User: The target is a PaaI family thioesterase from an Alphaproteobacteria bacterium.

Target sequence: MQTDPDIIALGYEPDLSPVDPYEVLIGPFYARPEPEGDYSYAFRVGEQHTNVNEIAHGGMLMSFADSVVANAAFAANDGMPAVTLSMNTTFLAPGRIGDLVECRPRLVRKTREIIFVDADFQARGEILLTVKSLWKVIRLRKAQAAV

Starting binder: SIGNVSDYTLMKLLKAVMGEALRGVAEARELVEEFREKFGLDEEAAEYLRSRVREVEDKNWVMEEEPIQ

Expert: All structures and binding effects here are model predictions, not experimental findings.

User: What happens in the first step, with binder mutations Y8H and N60E?

Expert: Computed binding is about level, so the starting design stays as the reference. In the binder's first helix, H8 keeps tyrosine's contacts with target A31, Y39 and Y41, losing D15 but adding a hydrogen bond to Y41. In a binder loop, E60 holds target A143 only backbone to backbone.

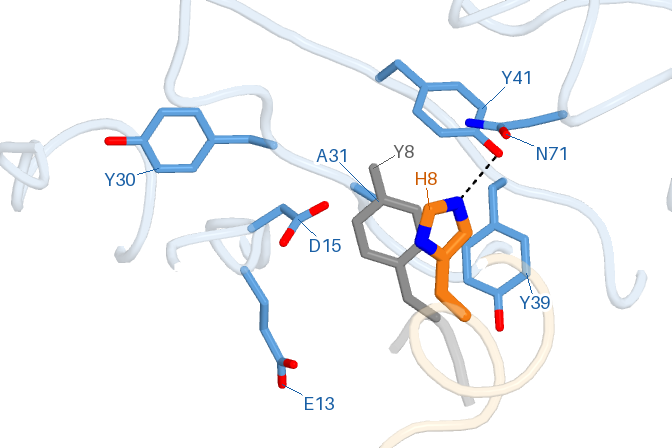
Y8H near target A31, Y39 and Y41, with the old side chain gray, the new one orange and target residues blue. Each close-up shows one of several predicted models, with close polar atoms joined by dashes; the discussion ignores those that don't recur across predictions.

User: What about D7S, Y8D and L22Q?

Expert: Predicted affinity decreases sharply. No reliable pose emerges, so explanations are tentative. Binder Y8 lay against target D15, which an aspartate might repel, while binder L22 met target M80, P81 and L140, a greasy patch likely ill suited to glutamine.

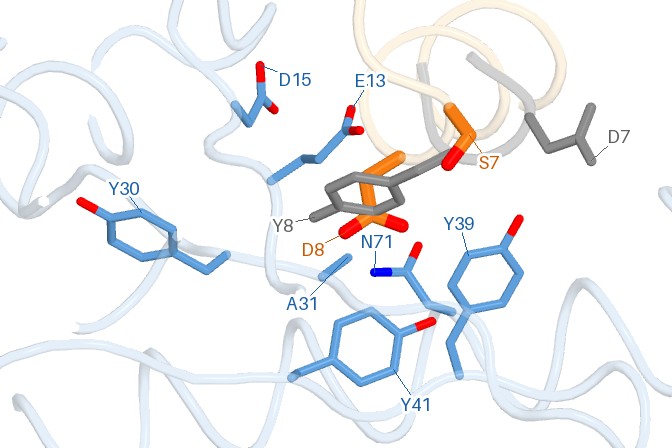
Y8D and D7S beside target D15, Y39 and Y41.

User: And L14I alone?

Expert: It is predicted to destabilize the complex. Binder L14, on the first helix, rests against target F74, whereas isoleucine hardly reaches that ring. The two are similarly hydrophobic, so shape probably matters here.

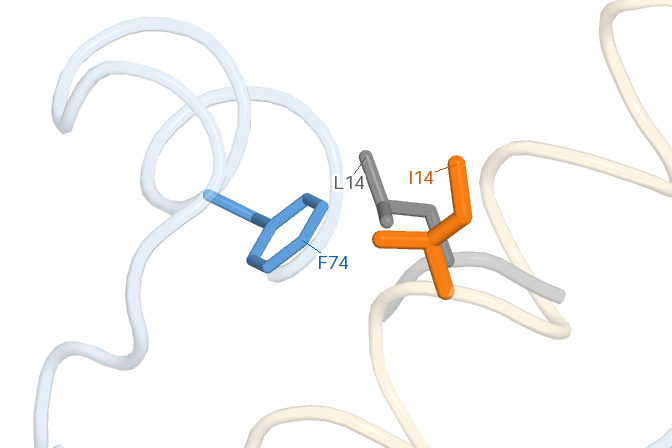
L14I next to target F74.

User: How do L14P and E65L fare?

Expert: Computed binding goes down, with no dependable pose to explain it. Proline could distort the binder helix facing target F74, but the other mutation also removes a negative loop charge near target R139.

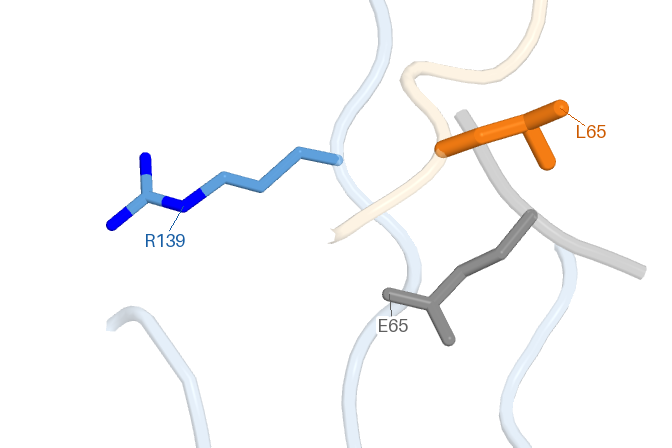
E65L near target R139.

User: What do M11S, M18L and G19S do?

Expert: Predicted affinity is essentially unchanged. On the first helix, the small S11 gives up methionine's contacts with target N71 and F74, L18 touches target G79 as well as M80, and S19 finds no lasting partner. Gains elsewhere, including a salt bridge from binder R52 to target D78, may compensate.

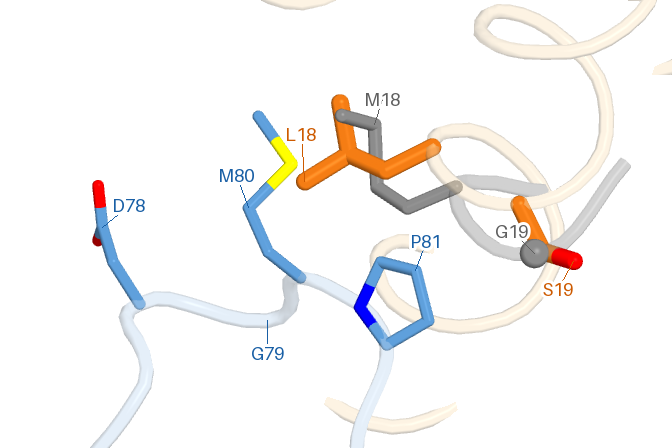
M18L and G19S alongside target G79, M80 and P81.

User: Suppose the step is Y8N, M11Q and P67K.

Expert: The calculation disfavors it. Binder N8 hydrogen-bonds to target D15 but abandons A31, Y39 and Y41. Q11 keeps target F74 without N71, and loop residue K67 loses proline's contact with target V83. Reduced nonpolar contact is a plausible cause, though no mutation is isolated.

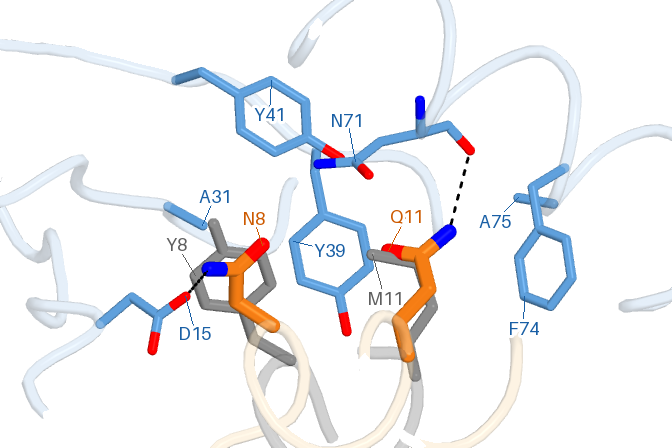
Y8N and M11Q among target D15, Y39, N71 and F74.

User: What about Y8L by itself?

Expert: Computed binding holds steady. Leucine still touches target D15 and A31 but lets go of Y39 and Y41, while binder D7 settles against target Y39. An aromatic ring is apparently dispensable at this position.

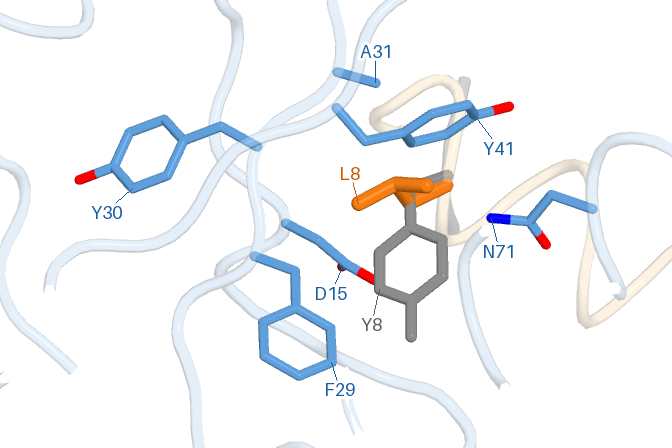
Y8L near target D15, A31 and Y41, with the old binder laid onto the new pose.

User: And Y8W with W61E?

Expert: Predicted affinity increases, making this the reference. Binder W8 lies against target E13, A31 and Y39. On the binder's strand, E61 keeps target L140 and exchanges M80 for R141, whose positive charge may suit glutamate. Either mutation could be responsible.

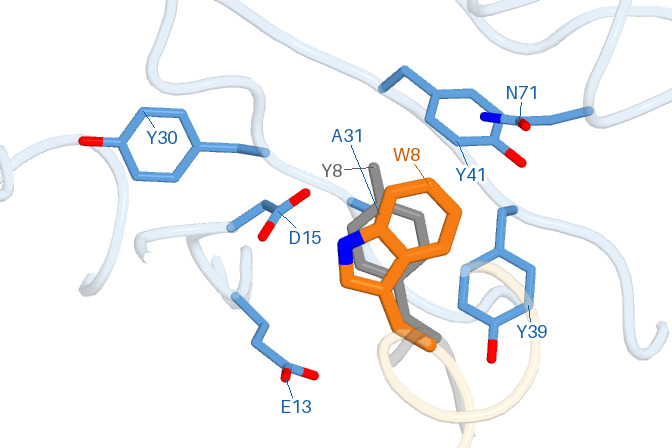
Y8W beside target E13, A31 and Y39.

User: What follows from K15E, K59E and E65L?

Expert: Together they are predicted to destabilize the complex. On the first helix, E15 retains target F74 but loses A70, and L65 cannot form glutamate's salt bridge with target K136. E59, on the third helix, only grazes the target. The pose also shifts, which blurs the cause.

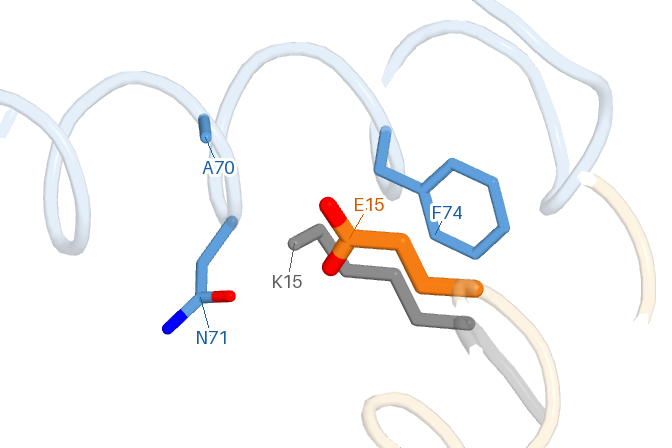
K15E facing target A70, N71 and F74.

User: How about M63V, E65K and E66L?

Expert: The calculation shows no real preference, and the reference stands. Binder strand residue V63 loses target L140, K65 forfeits the bridge to target K136, and position 66 still just brushes target V83. Neither lost contact seems essential.

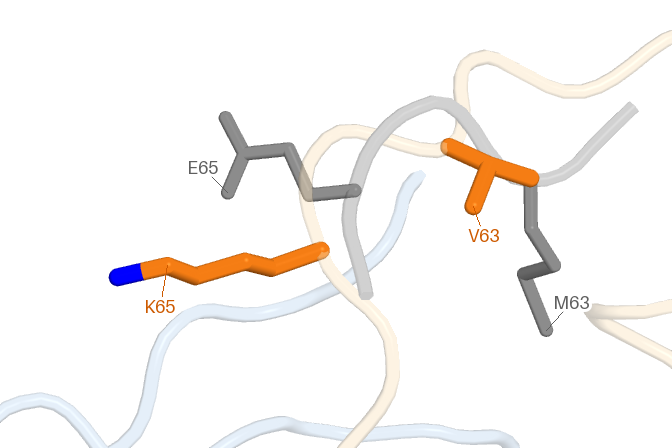
M63V and E65K, with the old binder overlaid on the new pose and no target residue close enough to draw.

User: What does M11F do?

Expert: Computed binding goes up, and F11 joins the reference. It preserves methionine's contacts with target N71 and F74 and reaches A75, while binder M18 now meets F74 too. A broad, rigid ring probably covers this stretch of target helix more fully.

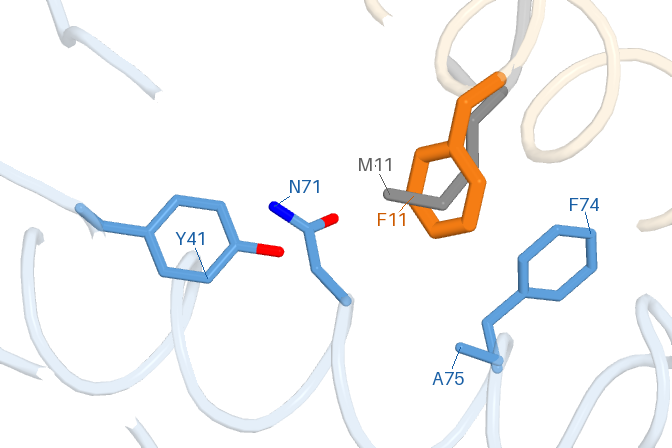
M11F against target N71, F74 and A75.

User: And K15M with V62W?

Expert: This pair is strongly disfavored by the calculation. Binder M15 touches target A70, N71 and F74 but carries no charge. W62 contacts target L140, R141 and K142, yet loses valine's backbone hydrogen bond to R141. Disturbed strand pairing or the missing charge may outweigh the added contact.

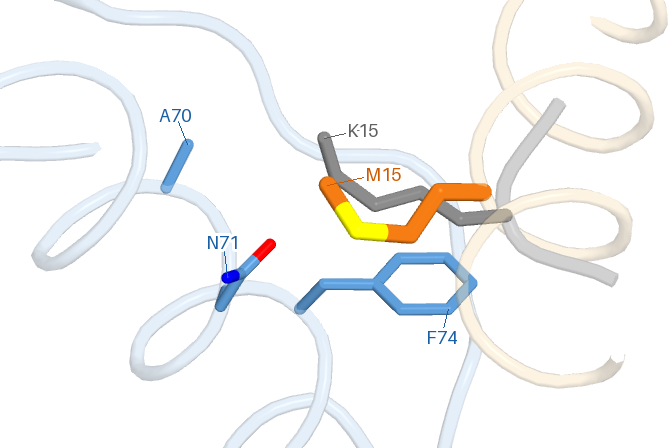
K15M beside target A70, N71 and F74.

User: What happens with W8H, K15M and G19Y?

Expert: Computed binding goes down steeply. Binder H8 gains a hydrogen bond to target D15 and Y19 leans on target P81, but M15 loses target A70, and binder M18 leaves target F74 and P81. K15M is shared with the previous step, which casts suspicion on it without isolating it.

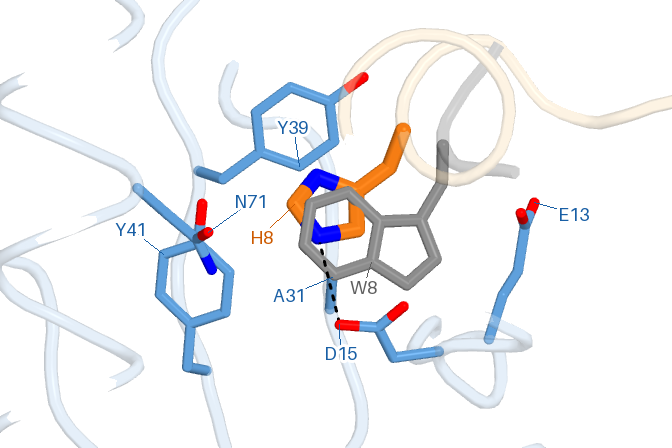
W8H among target D15, A31, Y39 and Y41.

User: How do W8F, G19P and R29Y fare?

Expert: They are predicted to stabilize the complex, and all three enter the reference. Binder F8 fits against target D15, A31, Y39 and Y41, P19 meets target P81, which glycine scarcely reached, and binder L22 regains target M80. Y29, on the second helix, makes no persistent target contact. A closer nonpolar fit may explain the gain, but the credit cannot be divided.

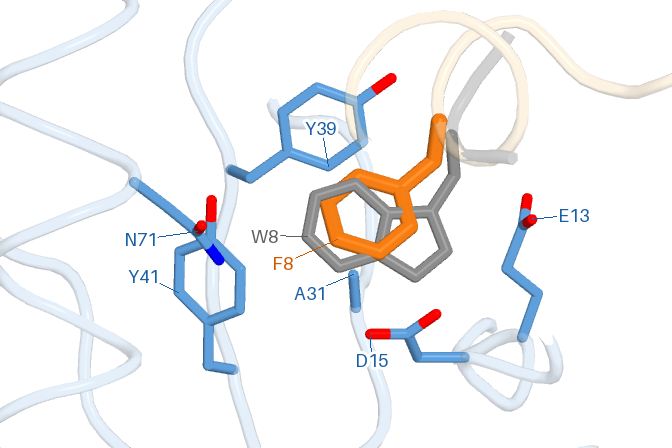
W8F near target D15, A31, Y39 and Y41.

User: What about D7Y and L22W?

Expert: There is a large decrease in predicted affinity, and no trustworthy pose. Tryptophan may be too bulky where binder L22 nestles among target M80, P81 and L140, although D7Y could contribute.

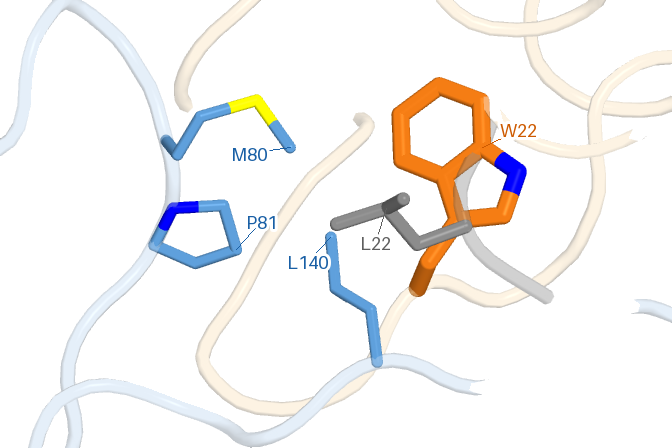
L22W by target M80, P81 and L140, with the variant laid onto the earlier design's pose.

User: And K12R, L22F and E65D?

Expert: The calculation disfavors this step. On the first helix, R12 preserves lysine's salt bridges to target D15 and E23 and adds a hydrogen bond to N71. F22 keeps leucine's partners, while the shorter D65 loses target K136. That bridge was lost earlier at no evident cost, so the contacts leave the result unexplained.

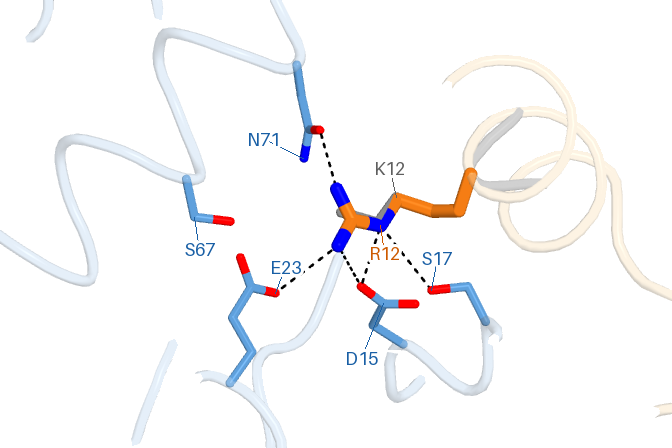
K12R with target D15, E23 and N71.

User: What does T9R change?

Expert: Predicted affinity stays about the same, so the reference keeps threonine. From the first helix, R9 forms a salt bridge with target D15 and a hydrogen bond to the backbone of S17, while binder F8 loses D15. That loss, or the cost of ordering a flexible arginine, may cancel the benefit.

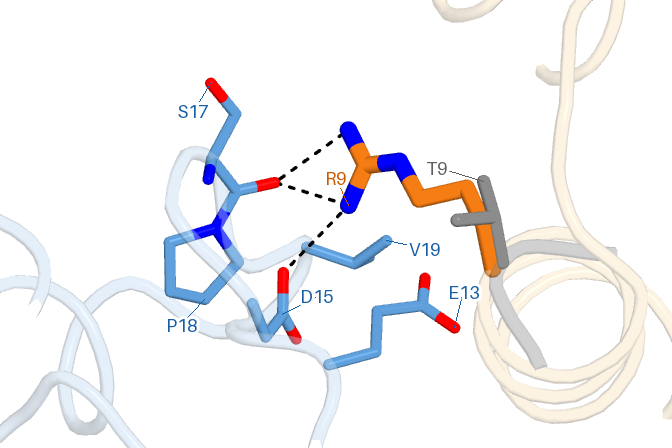
T9R near target E13, D15 and S17.

User: And D7T?

Expert: Computed binding goes down. Both residues merely skim target Y39, and binder F8 loses target D15, as it did harmlessly with T9R, so contacts explain little. Aspartate may help stabilize the start of the binder's first helix.

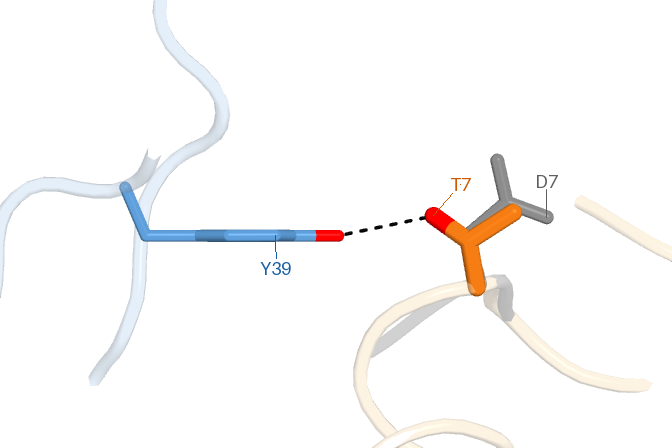
D7T next to target Y39.

User: Which design is best overall?

Expert: It is the reference carrying Y8F, M11F, G19P, R29Y and W61E relative to the start. Its computed binding is far stronger than the starting design's, and its interface is confidently predicted.

Final binder: SIGNVSDFTLFKLLKAVMPEALRGVAEAYELVEEFREKFGLDEEAAEYLRSRVREVEDKNEVMEEEPIQ

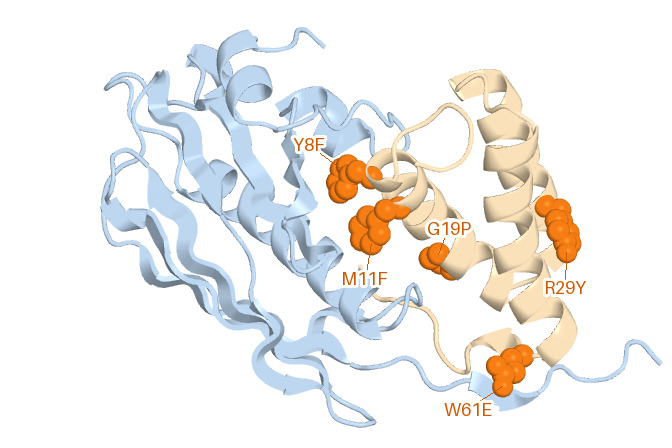
The whole final complex, with the target pale blue, the binder pale orange and side chains that differ from the start as orange spheres.

User: What does this target want from a binder?

Expert: The predictions favor a helix with a well-fitted hydrophobic face. The clearest evidence supports phenylalanine at binder position 11 and leucine at 14, both against target F74. Position 8 suits an aromatic ring by target A31, Y39 and Y41, though leucine is tolerated. Binder M18, P19 and L22 cover the patch around target M80 and P81.

Around that face, the favored design keeps binder K12 bridging target D15 and E23, K15 beside target A70 and N71, and aspartate at position 7. Binder V62 and E64 pair through their backbones with target R141 and R139, with E61 alongside.

The calculation argues directly against L14I and D7T. Less certainly, because those mutations came in groups, it disfavors aspartate or asparagine at 8, proline at 14, replacing K15, glutamine or large rings at 22, and tryptophan at 62. Extra contacts or salt bridges do not by themselves ensure higher predicted affinity.